A methionine on the face of a beta sheet lies at the heart of this site, with hydrophobic neighbours beside it and charged side chains around the rim. It belongs to the bacterial small ribosomal subunit protein bS6, and the binder is a nanobody, numbered sequentially along its chain. Every structure and every effect on binding here is a model's prediction, not a measurement.

Target: MRKYELMLILNPELGDAGAATLLAEVKTELEAVGTKIDKEDIWGVKDLAYKINNSKTGYYVLFNLSLEKGDFFAVTNHFNLKKDIWRNMFVRLED

Starting nanobody: QVQLQESGGGLVQAGGSLRLSCAASGTTLIIEFMGWYRQAPGKERELVAGIFYDGLTLYADSVKGRFTISRDNAKNTVYLQMNSLKPEDTAVYYCAVSIRDRYEKGVYVRYWGQGTQVTVSS

Computed backbone of the complex, before any changes:
């Protein structure tokens, strides 16, 4: 069973309800490729420590994931097409 | 082999400042994410601040308004300016970078620095 961390940064203007809807879609796609979601850690909207021209905030969520077979290539492509997913980053965890 | 060189830790009085630096070498790939994590005794390692190649930043609530992350893409170097330090900021601070894996498409590998001790005395 391979372990991963998924960092998501979502459009903060979605609000809590919009983020929950988008996260449900994310979890469905992860489960469809055989991913076990070990932990979901919702950080919510985070402000910048220092403001430049435009304040930058993001709604960020961390997942701990387990995958036995396959890969995340198709899922990353789908996530890259979702306009309200500003970042997705799968990181393989060391044994 | 990707290597991370951290510097800037030390002992400081509460209310003081420190600036951490971390230079990454041993790769020609773009470093998509650079971050600072910290681990206090008996606690889990936590993300303090991160910055993407395009400049998008994120901060943990506990450091918001006091810490500023920045990066120099030409030098593959990330910085953490830590102001208004508190005793609860005492931890080993680890630089980490995420780089696309060569073999597993859609996945990054995280490389860790050795850590630098930051101690804030009251």
């Amino acid at each position: 069973m391979r372990k991963y961390e998924l960092m998501l940064i979502l459009n903060p203007e979605l609000g809590d309800a919009g983020a929950a809807t988008l996260l449900a879609e994310v979890k469905t796609e992860l489960e469809a490729v055989g991913t076990k979601i070990d932990k979901e850690d919702i950080w919510g909207v985070k402000d910048l420590a220092y403001k430049i021209n435009n304040s930058k905030t993001g709604y960020y969520v961390l997942f701990n994931l387990s995958l036995e077979k396959g890969d995340f290539f198709a899922v990353t492509n789908h996530f890259n097409l979702k306009k309200d997913i500003w970042r997705n980053m799968f990181v393989r965890l060391e044994d | 082999q990707v290597q991370l060189q951290e510097s800037g830790g030390g002992l400081v009085q509460a209310g003081g400042s420190l600036r951490l630096s971390c230079a990454a070498s041993g790769t020609t790939l773009i470093i998509e994410f650079m971050g600072w994590y910290r681990q206090a005794p008996g606690k889990e390692r936590e993300l303090v601040a991160g910055i993407f190649y395009d400049g998008l930043t994120l901060y943990a609530d506990s450091v918001k308004g006091r810490f500023t992350i920045s990066r120099d893409n030409a030098k593959n170097t990330v910085y953490l300016q830590m102001n208004s330090l508190k005793p609860e900021d005492t931890a080993v601070y680890y630089c980490a970078v995420s780089i696309r894996d060569r073999y597993e498409k859609g996945v990054y590998v995280r490389y860790w620095g050795q850590g630098t001790q930051v101690t804030v005395s009251s």

At the outset, the binder's F33 in CDR1, F52 in CDR2 and Y108 in CDR3 gather around that methionine, M89. CDR3 also pairs its backbone with the target's F90 and R92. Each mutant is built on, and compared with, the best design so far, which we call the template.

The mutant with F33->Y, Y59->D and Y108->W is predicted to bind worse. Y33 still rests on the target's M7 and M89, and W108 keeps the backbone pairing while adding V91. In CDR2, D59 gives up the tyrosine's contact with target A49. That loss may matter, but the contacts single out no cause.

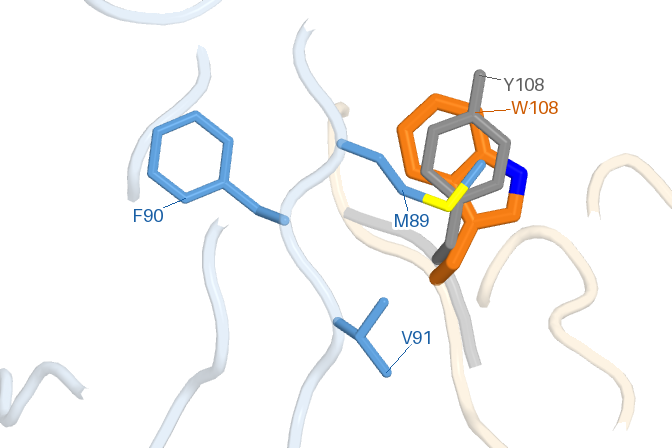
Y108->W beside target M89, F90 and V91, with the old side chain gray, the new one orange and target residues blue. Only one of the repeated predictions is pictured each time, with dashes for its possible hydrogen bonds; a bond that most other predictions lack is treated as absent in the text.

For the binder carrying Y59->D, E104->D and Y108->D, modelled association is strongly disfavored, and no reliable pose emerges. In the template, E104 forms salt bridges with the target's R2 and R92, and Y108 covers M89. A carboxylate against that methionine would be costly to bury, though the other edits may contribute.

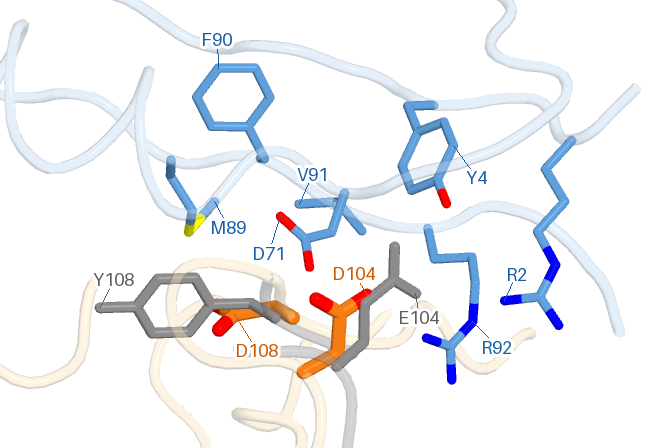
Y108->D and E104->D with target R2, Y4, M89 and R92.

Together, L56->N, V107->T and Y108->F favor predicted binding. Where the leucine in CDR2 lay against target K56 and R87, N56 settles on L48 and Y50 and hydrogen-bonds to the backbone of A49 and Y50. An amide suits such exposed loop backbone as leucine cannot. T107 keeps target Y4 but leaves R92, and F108 adds V91. The binder's L58 also gains target M7 and W43, while F52 loses I9 and R87. This mutant becomes the template, with the credit undivided.

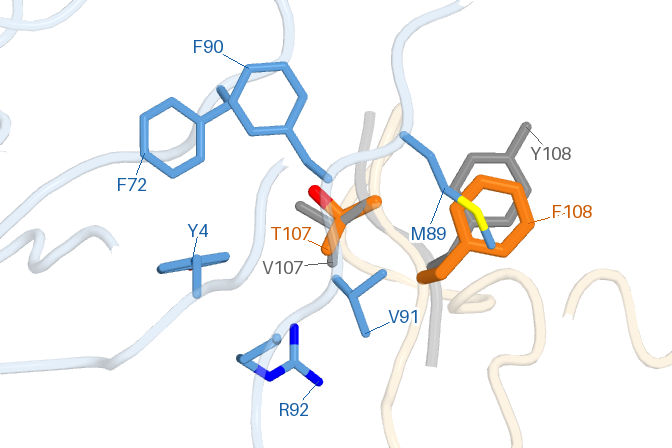
Y108->F and V107->T with target Y4, M89, V91 and R92.

The reversal F108->Y is predicted to preserve affinity. Both rings cover the target's M89 and V91 with the same backbone pairing. The hydroxyl seems immaterial, which suggests the previous gain came from position 56, 107 or both. The template keeps F108.

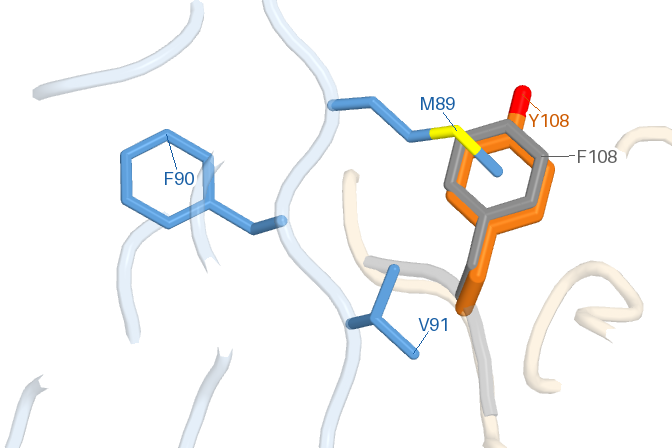
F108->Y beside target M89, F90 and V91.

From what the model says, E104->L, G106->W and R110->W likely diminish binding greatly, and the complex cannot be placed with confidence. In the template's CDR3, E104 bonds to target Y4 and R92, G106 skims F73 and T76, and R110 forms a salt bridge with E5. Trading both charges for hydrophobic groups, and putting an indole where there was no side chain, could each hurt.

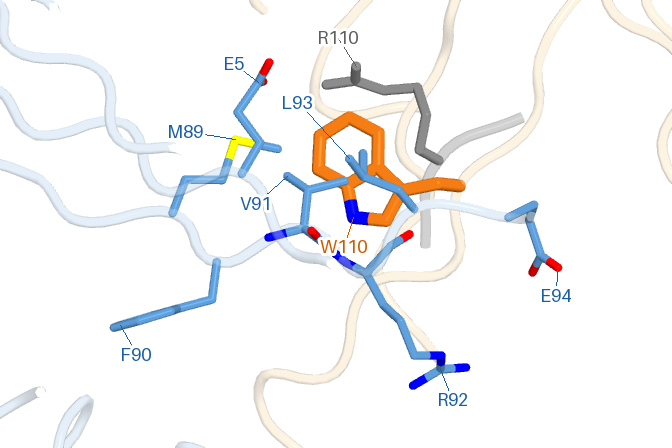
R110->W, laid onto the earlier design's pose, near target E5, V91, R92 and L93.

The mutant with F52->W and E104->D is predicted to bind better. F52 had been left with only the target's M7, whereas W52 spans M7, I9, R87 and M89 and hydrogen-bonds to Y60. An indole offers both a broad face and a donor. The binder's D54 also forms a salt bridge with R87. D104 loses the bonds to target Y4 and R92 and sits near the like-charged D71, so the tryptophan is the likelier benefit, though it is not tested alone. Both edits enter the template.

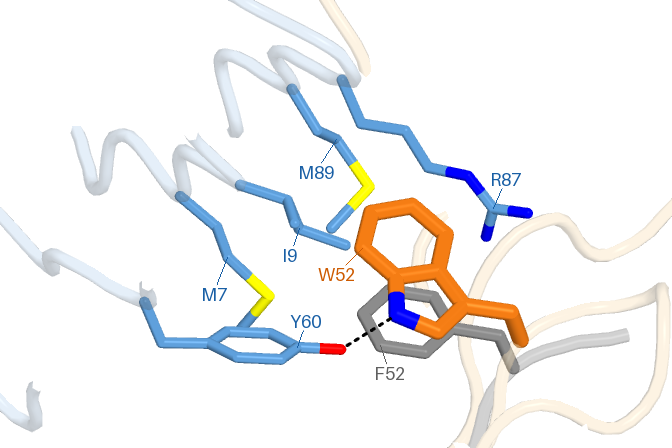
F52->W among target M7, I9, Y60, R87 and M89.

With L58->I in CDR2, computed association is strongly disfavored. Leucine touches the target's M7, W43, K46 and Y60, while isoleucine keeps only W43 and Y60. The binder's W52 also loses I9 and its hydrogen bond to Y60. Branching closer to the backbone probably disturbs the fit of both side chains.

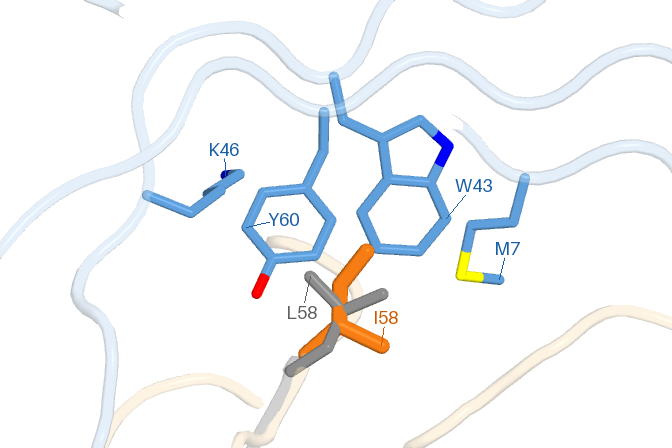
L58->I with target M7, W43, K46 and Y60.

The combination D54->I, N56->V and L58->Y heavily disfavors binding in the model, leaving no dependable pose. These CDR2 edits remove the carboxylate that pairs with target R87 and the amide that holds the loop at A49 and Y50, and they bring a larger ring up to W43. Any of them could be responsible.

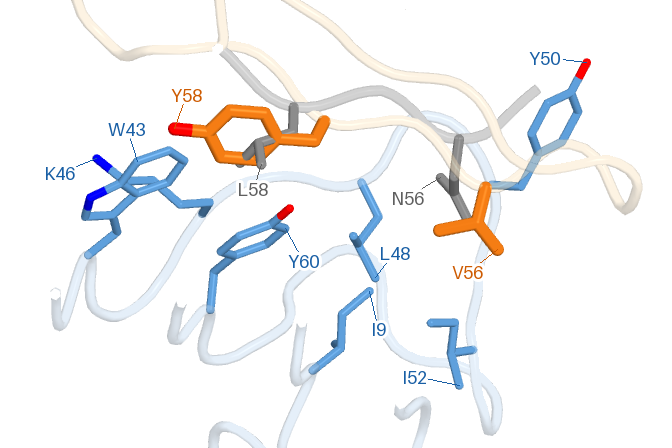
N56->V and L58->Y with target W43, L48, Y50 and Y60.

In CDR3, S98->T and R110->K are predicted to reduce affinity sharply. T98 touches the target's M89 and V91 just as serine does. K110 keeps V91 and the salt bridge with E5, but loses L93 and the backbone hydrogen bond to R92. Charge alone may not replace arginine here, although threonine's extra methyl could also disturb the fit.

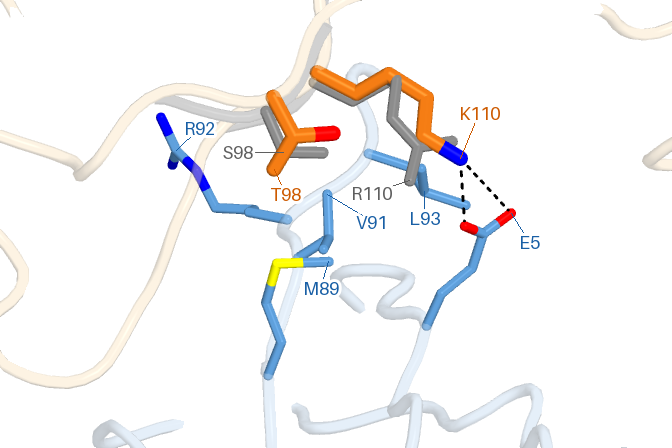
R110->K and S98->T with target E5, M89, V91, R92 and L93.

According to the model, E32->R, G106->Y and T107->D likely weaken binding severely, and no convincing pose is found. In the template, E32 in CDR1 only grazes target M89, T107 lies on Y4, and the backbone of G106 hydrogen-bonds to T76. So close an approach to the target's helix may leave no room for a ring, but the glycine edit is not isolated.

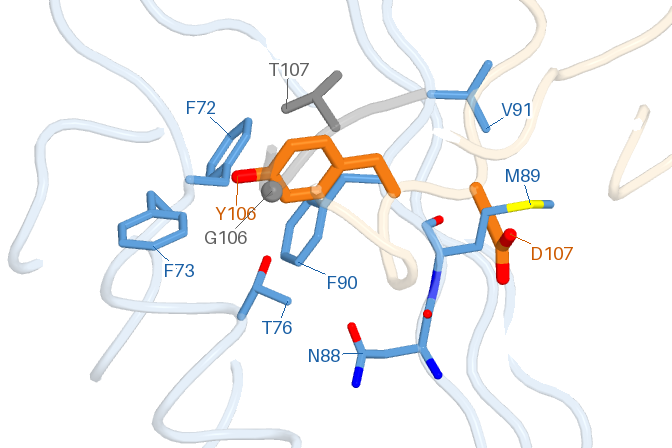
G106->Y and T107->D, laid onto the earlier design's pose, near target F73, T76 and F90.

The mutant with L58->W and D101->G is predicted to bind far worse, again without a settled pose. Tryptophan is probably too large for the leucine's place between target W43 and Y60. Glycine in CDR3 also removes D101's salt bridge with target R92 and may loosen the loop.

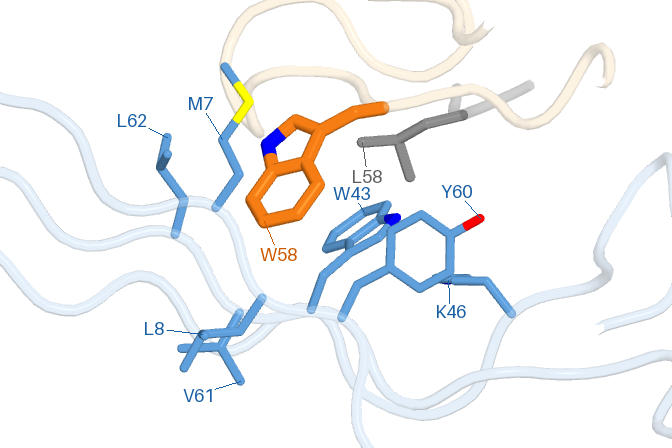
L58->W near target M7, W43, K46 and Y60.

For the binder carrying L58->Y and K105->E, predicted association is strongly disfavored, and its placement is uncertain. K105 has no lasting target contact in the template, so suspicion falls on position 58, although the charge reversal could matter too. With the isoleucine result, this suggests a space that selects for leucine's shape.

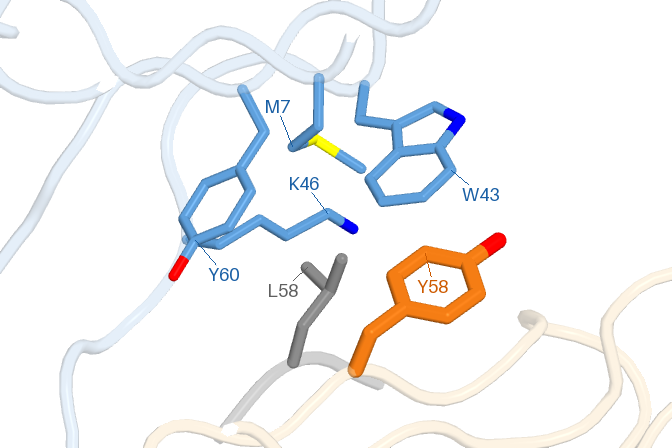
L58->Y near target M7, W43, K46 and Y60.

F33->W in CDR1 favors predicted binding. The indole touches the same target residues as the phenyl ring, M7 and M89, while the binder's L58 loses M7 and its Y37 loses a hydrogen bond to E5. The contacts do not explain the gain, though a broader ring may cover the methionines more fully. W33 joins the template.

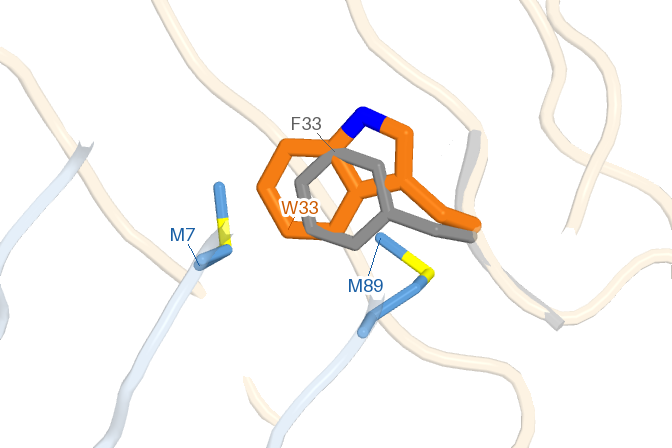
F33->W against target M7 and M89.

D54->I and D104->N are predicted to reduce affinity. N104 touches target D71 without the charge repulsion, but I54 gives up the salt bridge with R87 and merely brushes Y50. The bridges from binder K64 to target D47 and from binder D101 to target R92 also disappear. These losses plausibly outweigh any relief at 104.

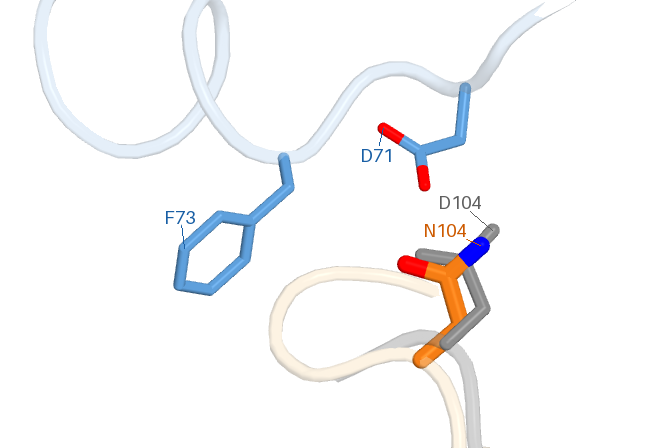
D104->N beside target D71 and F73.

From what the model says, Y59->W likely diminishes binding. Either ring only skims the target's W43 and K46, so the extra bulk buys no contact. The salt bridge between framework K64 and target D47 is lost, which may account for the decline.

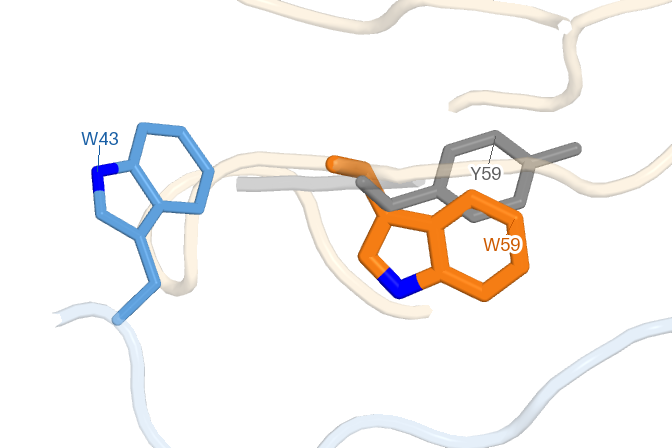
Y59->W near target W43.

The mutant with N56->A, D101->G and T107->E is predicted to bind far worse. E107 gains a hydrogen bond to target Y4 and a salt bridge with R92, but G101 gives up its own bridge to that arginine. A56 cannot bond to the backbone of target A49 and Y50, and the binder's W52 loses its hydrogen bond to Y60. The new CDR3 contacts apparently do not compensate.

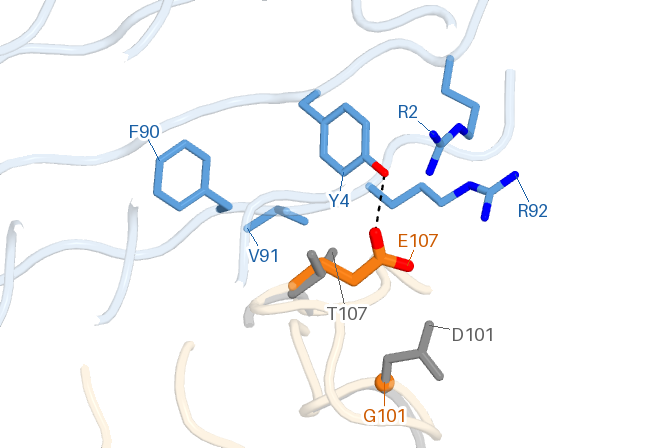
T107->E and D101->G with target R2, Y4 and R92.

The best design overall carries F33->W, F52->W, L56->N, E104->D, V107->T and Y108->F. It is predicted to bind far better than the starting nanobody, with a confidently modelled interface.

Final nanobody: QVQLQESGGGLVQAGGSLRLSCAASGTTLIIEWMGWYRQAPGKERELVAGIWYDGNTLYADSVKGRFTISRDNAKNTVYLQMNSLKPEDTAVYYCAVSIRDRYDKGTFVRYWGQGTQVTVSS

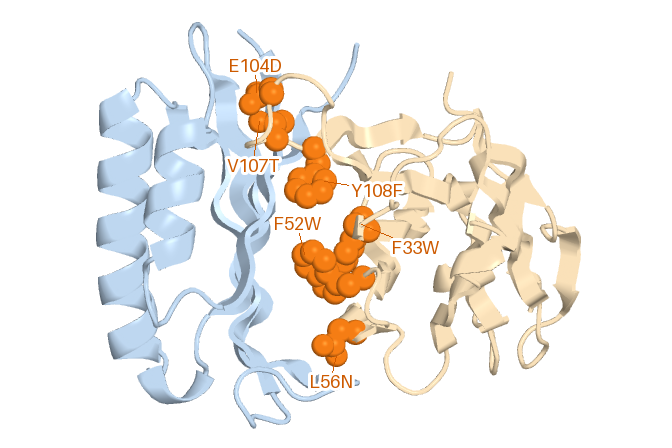
The final complex, with the target pale blue, the binder pale orange and side chains that differ from the start as orange spheres.

For this target, the predictions favor aromatic cover over its hydrophobic strands: tryptophan at binder position 33 on M7 and M89, tryptophan at 52 reaching I9 and Y60, and phenylalanine or tyrosine at 108 on M89 and V91, with backbone pairing to F90 and R92. Position 58 wants leucine against target W43 and Y60.

Around that core, the favored design has polar partners: N56 for the backbone of target A49 and Y50, D54 for R87, D101 for R92, R110 for E5, and framework D61 and K64 for K46 and D47. The predictions argue against isoleucine at 58 and tryptophan at 59. On the less certain evidence of combined edits, they also discourage rings at 58 or 106, a charge at 108, and stripping away the rim's salt bridges and hydrogen bonds.